The target was the iron transporter FeoA from Bacillales.

Target sequence: MILTDIHAGQKARITNTNMMSELVQRRLLDFGIMEGTLIKIKRILPLGGPIAIEAEGQLIGIRRCDAKMMRVEIV

Starting antibody Fv, with heavy (HC) and light (LC) chains each numbered sequentially: VH: QVQLVQSGAEVKKPGASVKVSCKASGYDFRFGMMHWVRQAPGQGLEWMGYINPVNRRTKYNEKFRGKATMTSDTSASTAYMELSSLRSDDTAVYYCARDDFDDYSLEYWGQGTTVTVSS VL: DIVMTQSPSTLSASVGDRVTITCKASQDIKDALAWYQQKPGKAPKLLISDADSLESGVPSRFSGSGSGTEFTLTISSLQPDDFATYFCQQYHKYPYTFGQGTKLEIK

The two are predicted to dock like this:
């Protein structure tokens, strides 16, 4: 499933990031976030705004277009 | 309202060091990276690097490796940059600036800290 | 390092003019380009991210275009508040690099 399938308050594990842009993949790695990382959906901002997640103690905003390219599994 | 407030202007002699602070408010400090950018008098902007305020990992522009040291105090929502072995060509305005993951550009900037190195 | 080259270095124009500033990257940066405005004694202000995405609160007379190696900032009708120095910046690869700046002057 993709990140946009997950609801606020749910937890997931990142399973694949290969379809994301090079820029987004690099930024995930800069935060220490990779395949296997546990994430929690904190907020889904309205009006097409970003999805706020918590991962590795960090708060990260992911644009909806990028979130559609991140594969996850509910944990 | 997001706000980055930097420490005041500094006048130093060659060979000294200086530590500039950048206090953040109006957002969760765990959000995004804190970058440092310098601007020498009458010159353009130079990216110096960033610190991740959560895990304290840094990325330096190689030009400033060994010159600049970036640290953070998450409990005080404050980032620091120390410049060592100051030279006259380190005279510049030093800015902190915040990014976040969904906007990799530098959206919020501190007011700048002027560091003057003169004998 | 990716070299960002702006042109022109200085641009003289009048209120109401349409102006265009060009930024050229030494290698393909996709759309990872931002434009900043800076007034004397002030921090830079972000205008445009991702080559063409206008930041919230920035007047609609500002627009960006381009991809790859060639980018433009356009101001469709200059206002007195627009006289400033403009910088492009790439964030495709480390280190992030800025153009040399374009000073937009009256007349």
């Amino acid at each position: 499933m993709i990140l946009t399938d997950i609801h606020a308050g749910q937890k997931a594990r990142i399973t694949n990031t290969n379809m994301m842009s090079e820029l987004v993949q690099r930024r995930l790695l800069d935060f220490g976030i990779m395949e296997g990382t546990l994430i929690k959906i904190k907020r889904i901002l309205p009006l097409g705004g970003p999805i706020a997640i918590e991962a590795e103690g960090q708060l990260i905003g992911i644009r909806r277009c990028d979130a559609k390219m991140m594969r996850v599994e509910i944990v | 309202q997001v706000q980055l407030v930097q420490s005041g202007a500094e006048v130093k002699k060659p060979g000294a060091s200086v530590k500039v602070s950048c206090k953040a408010s109006g957002y969760d400090f765990r959000f995004g990276m804190m970058h440092w950018v310098r601007q020498a008098p009458g010159q353009g902007l130079e990216w110096m690097g960033y610190i991740n305020p959560v895990n304290r990992r840094t990325k330096y522009n190689e030009k400033f490796r060994g010159k600049a040291t970036m640290t953070s105090d998450t409990s005080a929502s404050t980032a620091y940059m120390e410049l060592s072995s100051l030279r006259s060509d380190d005279t510049a305005v030093y800015y902190c600036a915040r990014d976040d993951f969904d906007d990799y550009s530098l959206e919020y900037w501190g007011q700048g800290t002027t560091v003057t190195v003169s004998s | 390092d990716i070299v960002m080259t702006q042109s022109p270095s200085t641009l003289s124009a009048s209120v109401g003019d349409r102006v265009t500033i060009t930024c050229k990257a030494s290698q393909d940066i996709k759309d990872a380009l931002a434009w900043y405005q800076q007034k004397p004694g002030k921090a830079p202000k972000l205008l445009i991210s991702d080559a063409d995405s206008l930041e919230s609160g920035v007047p609609s007379r500002f627009s960006g275009s381009g991809s790859g190696t060639e980018f433009t900032l356009t101001i469709s009708s200059l206002q007195p508040d627009d006289f400033a120095t403009y910088f492009c910046q790439q964030y495709h690869k480390y280190p992030y690099t800025f153009g040399q700046g374009t000073k937009l002057e009256i007349k």

All structures and effects on binding described here were computed, and none has been tested by experiment.

Step 1 introduced HC D103G in CDR-H3, and the variant ranked better than the start. The aspartate had made no consistent contact with FeoA, whereas the glycine backbone formed a hydrogen bond to target R27. Nearby, the backbones of HC F101 and HC D102 gained bonds to target R27 and R63, respectively. Removing the aspartate may have let the loop settle against these arginines. This variant became the parent sequence.

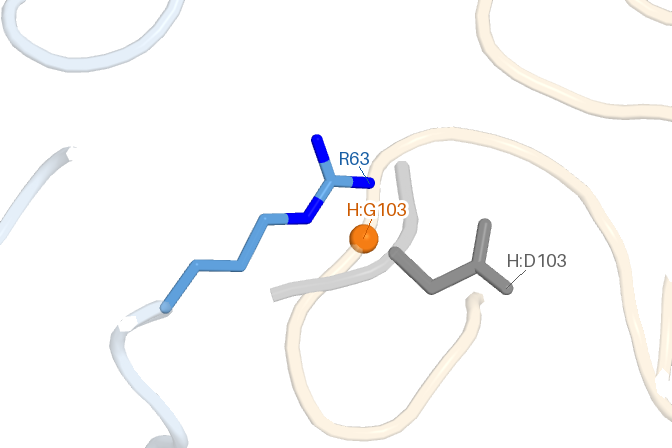
HC D103G near target R63, with the old side chain gray, the new one orange and target residues blue. Each close-up shows one of several predicted models, with close polar atoms joined by dashes; some don't hold up in repeat predictions, and the text doesn't count them.

In step 2, HC N55E + LC D50W ranked far worse than the parent sequence. HC N55 in CDR-H2 had only grazed target F31 and Q58, while LC D50 in CDR-L2 had formed a salt bridge with target R63. The variant could not be placed reliably on FeoA. Trading a charge pair for a bulky tryptophan was a plausible cost, but the effects of the two mutations could not be separated.

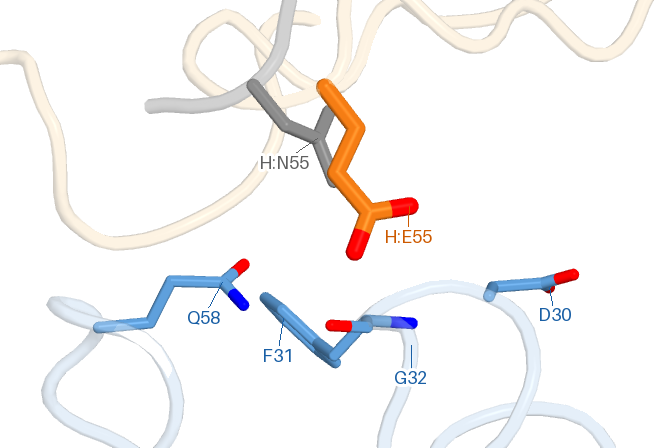
HC N55E with target D30, F31, G32 and Q58.

Predicted affinity was lower for step 3, HC D28Y+G103D. In CDR-H1, HC D28 had rested against target L59, but the tyrosine found no lasting partner. The restored HC D103 kept a backbone hydrogen bond to target R27, so that bond did not require glycine, although HC F101 lost its own bond to that arginine. Undoing step 1 probably contributed to the decline.

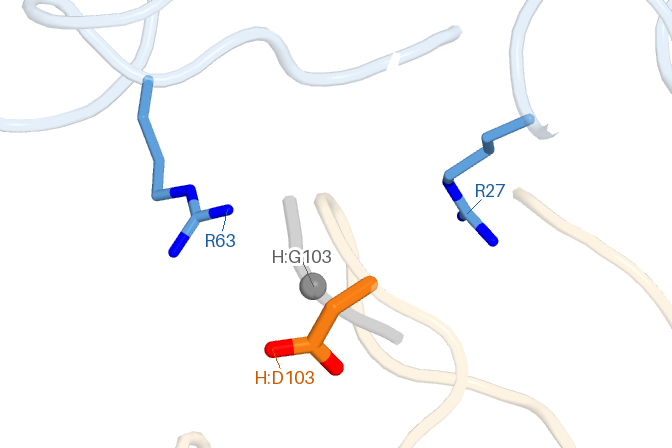
HC G103D beside target R27 and R63.

Step 4, LC Y94H in CDR-L3, was predicted to destabilize the complex greatly. The tyrosine had lain against target R26 and D30 and hydrogen-bonded to the latter. Histidine merely brushed target R26, and LC Y96 lost its bond to the same arginine. The shorter ring probably could not reach target D30, and new bonds from CDR-H2 to the target backbone did not compensate.

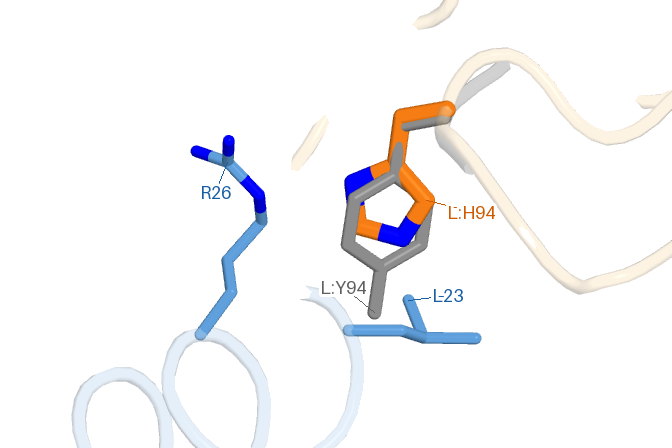
LC Y94H with target L23 and R26, the old binder superimposed on the new pose.

Step 5 combined HC G103Y + LC Y94R and left predicted affinity about the same. Where glycine had offered a backbone bond, HC Y103 contacted target V24, R27, I62, R63 and D66, hydrogen-bonding to the last two. LC R94 replaced the tyrosine's hydrogen bond to target D30 with a salt bridge, but brought its positive charge close to target R26. Gains and costs may have cancelled, and the parent sequence was retained.

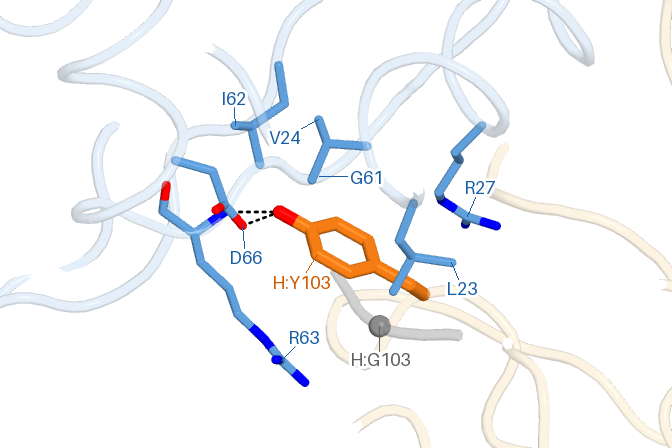
HC G103Y among target L23, V24, R27, G61, I62, R63 and D66.

HC N55L, in step 6, was expected to enhance affinity. The asparagine had scarcely reached target F31 and Q58, whereas leucine nestled against both. A nonpolar side chain probably suited the phenylalanine ring better than an amide, which is costly to remove from water without a hydrogen-bond partner. The mutation joined HC D103G in the parent sequence.

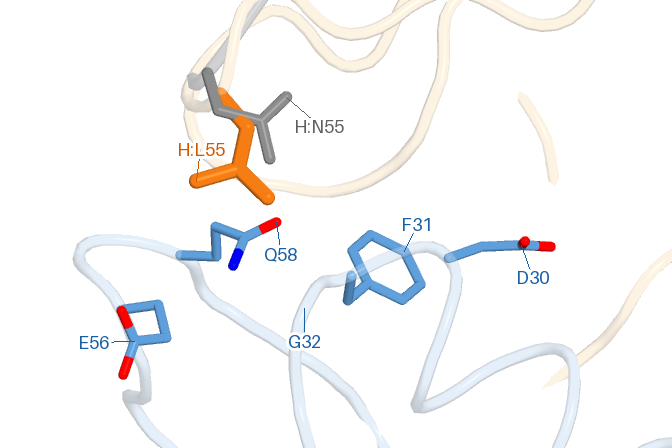
HC N55L with target D30, F31, G32, E56 and Q58.

With HC Y104P + LC Y94F, step 7 ranked far worse. HC Y104 in CDR-H3 had leaned on target L23 and R27, and proline kept only the leucine contact. LC F94 still met target R26 but, lacking a hydroxyl, lost the bond to target D30. Proline also restricts backbone geometry, so either mutation, or both, could have been responsible.

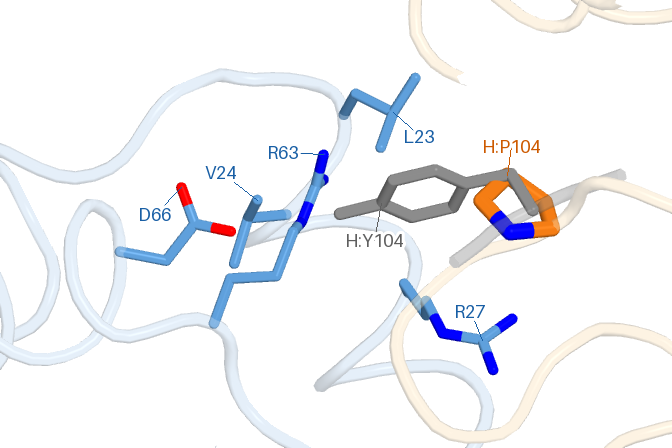
HC Y104P near target L23, V24, R27, R63 and D66.

Step 8 tried HC F101V + LC K93W, which lowered predicted affinity. HC F101 had spread across target P50, A52, I60 and G61, all in strands. Valine retained only the contact and backbone hydrogen bond with target G61. LC W93 engaged target R26 more fully than lysine had, but this apparently did not offset the loss of the phenylalanine's broad nonpolar surface.

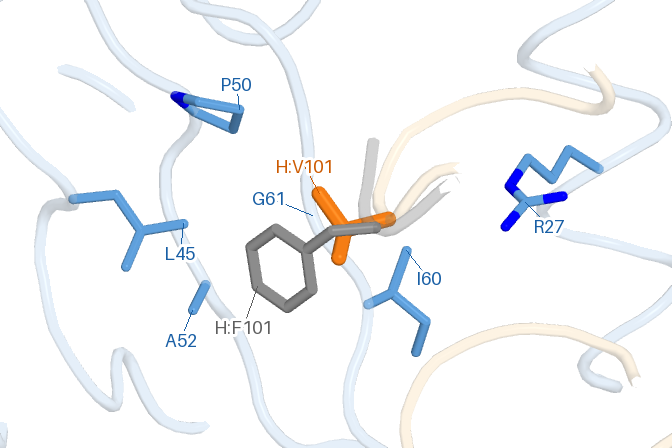
HC F101V with target R27, L45, P50, A52, I60 and G61.

The ranking was essentially unchanged by step 9, HC Y50K in CDR-H2. Tyrosine had touched and hydrogen-bonded to target D30, and lysine formed a salt bridge with it instead. The carboxylate seemed to accept either a neutral donor or a positive charge. The parent sequence kept its tyrosine.

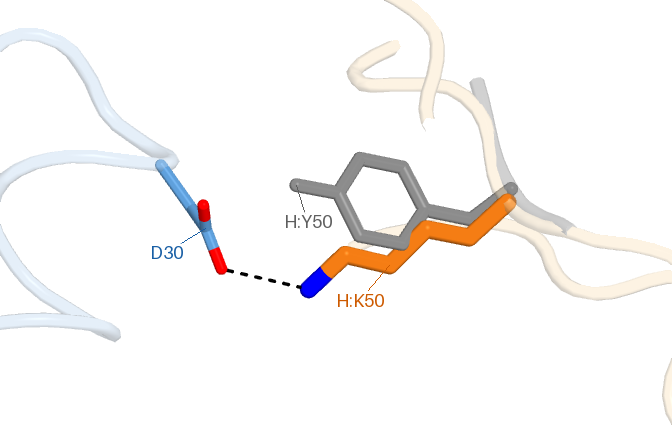
HC Y50K beside target D30.

In step 10, HC R30N+Y104D was expected to reduce affinity sharply. HC R30 in CDR-H1 had made a salt bridge with target E54 and a backbone hydrogen bond with target L59, while HC Y104 had covered target L23 and R27. No trustworthy pose emerged for the variant. Losing the charge pair and putting a carboxylate beside a leucine were both plausible penalties.

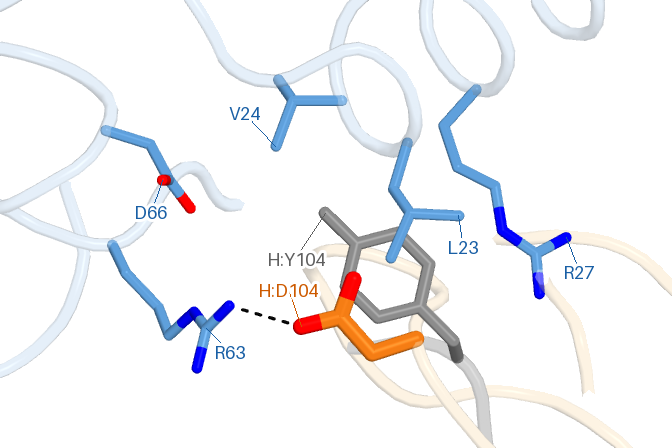
HC Y104D near target L23, V24, R27, R63 and D66.

Step 11, HC Y50A, ranked worse. Alanine gave up the tyrosine's hydrogen bond and contact with target D30 and made no persistent contact of its own. Read alongside the lysine of step 9, this suggested that the position needed a polar group able to reach the carboxylate, with the aromatic ring optional.

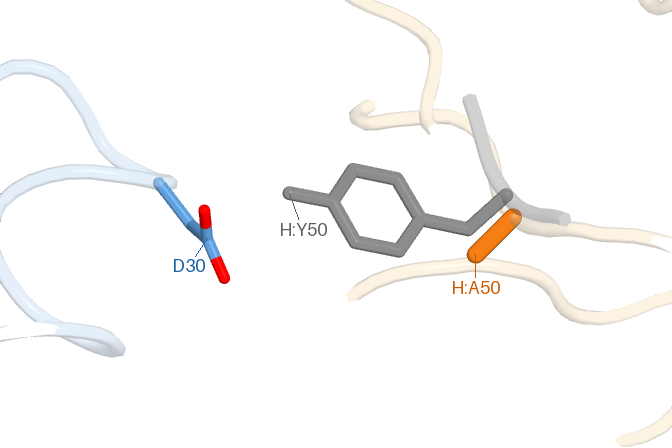
HC Y50A beside target D30.

Predicted affinity was higher after step 12, HC M33L+D100E. In CDR-H1, leucine sat against target D30 and F31 as methionine had, and in CDR-H3, glutamate skimmed target R27 as aspartate had. HC L55 even lost its contact with target F31. The contacts did not explain the gain, and neither mutation was tested alone. Both entered the parent sequence.

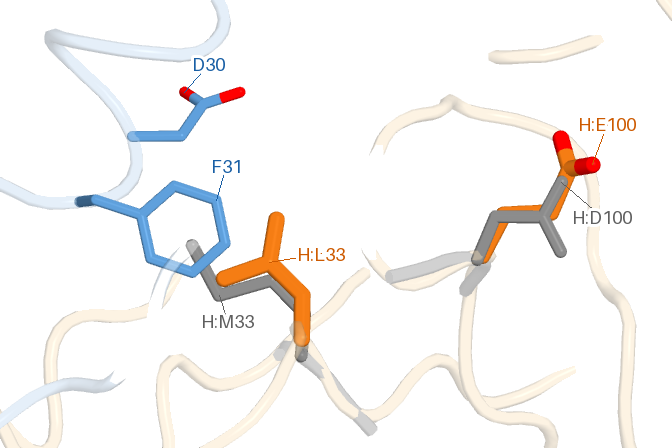
HC M33L+D100E with target D30 and F31.

For step 13, HC Y104I, the prediction was a strongly destabilized complex. Isoleucine still contacted target L23 and R27, but HC F101 lost its hold on target P50 and A52, and HC L33 parted from target D30. The tyrosine may therefore have helped position the surrounding loop in a way that a smaller, branched side chain could not.

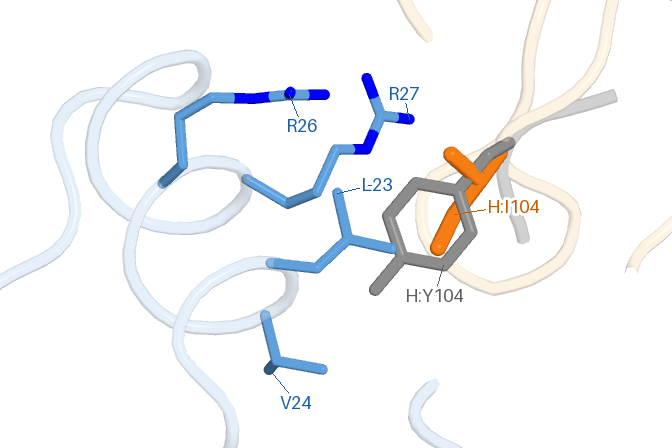
HC Y104I with target L23, V24, R26 and R27.

Step 14 paired HC F101L+Y104M, and predicted affinity was much lower. HC L101 contacted target R27, F31, I60, G61 and I62, but lacked the phenylalanine's backbone hydrogen bonds and its reach to target P50 and A52. HC M104 kept target L23 and lost R27. Hydrophobic character alone was apparently not enough to replace this pair of aromatic rings.

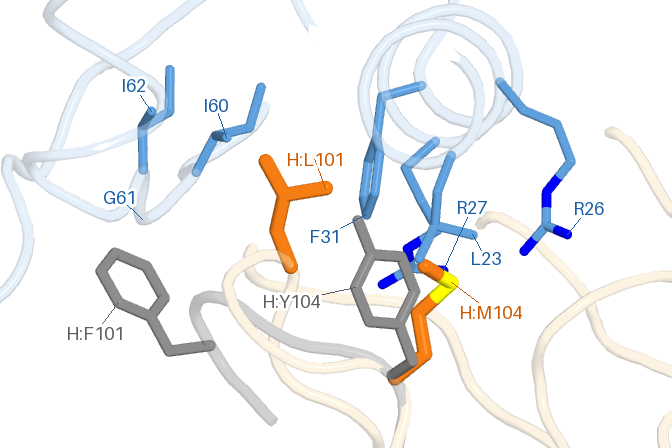
HC F101L+Y104M with target L23, R26, R27, F31, I60, G61 and I62, the old binder superimposed on the new pose.

HC N52V in CDR-H2 ranked far worse in step 15. The asparagine had hydrogen-bonded to target Q58 and to the backbone of target D30. Valine lay against target F31 but could supply neither bond. Unlike the loosely engaged asparagine replaced in step 6, this amide had specific polar partners, which probably explained the opposite response to a nonpolar mutation.

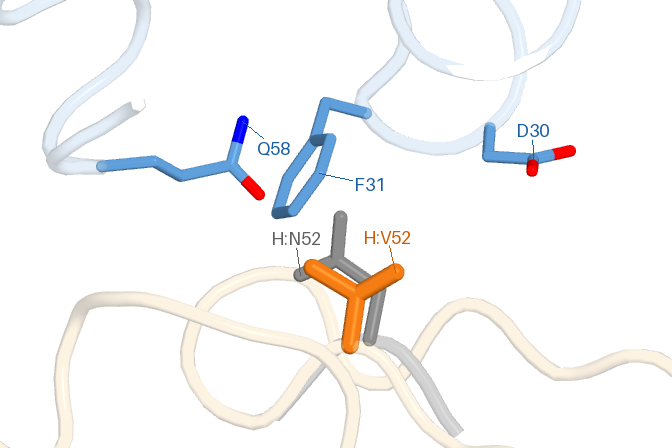
HC N52V with target D30, F31 and Q58.

Step 16, LC Y91L in CDR-L3, was expected to reduce affinity greatly. Tyrosine had pressed against target L23 while its backbone hydrogen-bonded to target R26. Leucine made only glancing contact with target L23 and lost the bond, suggesting that the ring both filled space and held the backbone in place.

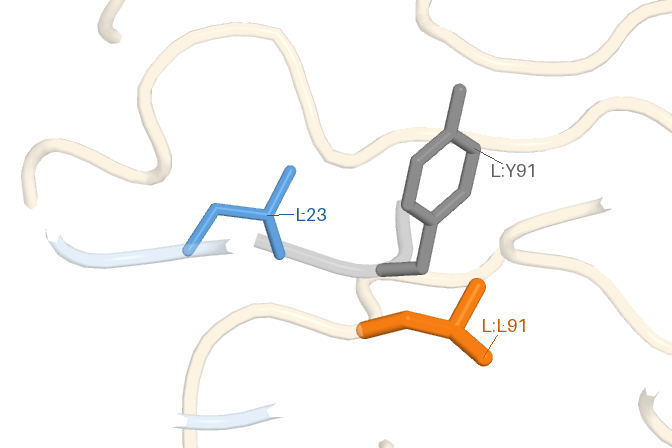
LC Y91L beside target L23.

The best design overall came from step 12. It carried HC M33L+N55L+D100E+D103G, ranked far better than the start and had a confidently predicted interface.

Final sequence: VH: QVQLVQSGAEVKKPGASVKVSCKASGYDFRFGLMHWVRQAPGQGLEWMGYINPVLRRTKYNEKFRGKATMTSDTSASTAYMELSSLRSDDTAVYYCARDEFDGYSLEYWGQGTTVTVSS VL: DIVMTQSPSTLSASVGDRVTITCKASQDIKDALAWYQQKPGKAPKLLISDADSLESGVPSRFSGSGSGTEFTLTISSLQPDDFATYFCQQYHKYPYTFGQGTKLEIK

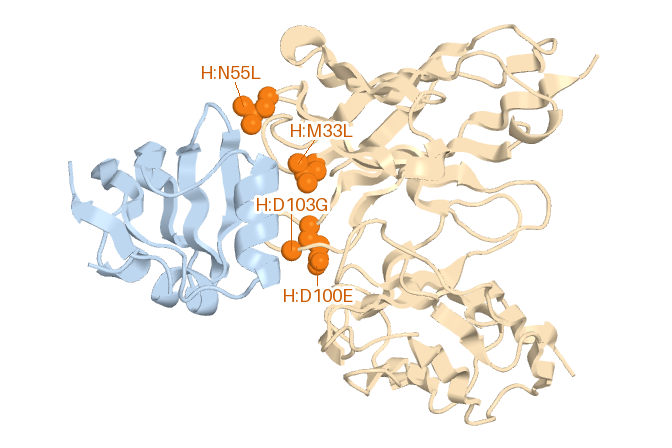
The whole final complex, with FeoA pale blue, the binder pale orange and side chains that differ from the start as orange spheres.

Taken together, the predictions favored a binder that met both FeoA's helix and its strands with aromatic side chains. Tyrosines at HC 104 and LC 91 covered target L23 on the helix, while phenylalanine at HC 101, changed only in paired mutations, spanned the strands around target P50, A52, I60 and G61. Target D30 called for hydrogen-bond donors: tyrosine at LC 94, tyrosine or lysine at HC 50, and asparagine at HC 52 for its backbone. The best model also retained salt bridges from HC R30 to target E54 and from LC D50 to target R63, although neither was tested in isolation.

Around this core, the predictions preferred leucine at HC 55, glycine over aspartate at HC 103, and HC L33 with HC E100 as a pair. They argued against exchanging the interface aromatics for smaller or aliphatic side chains, and against removing the polar partners of target D30, even when the replacement still touched FeoA.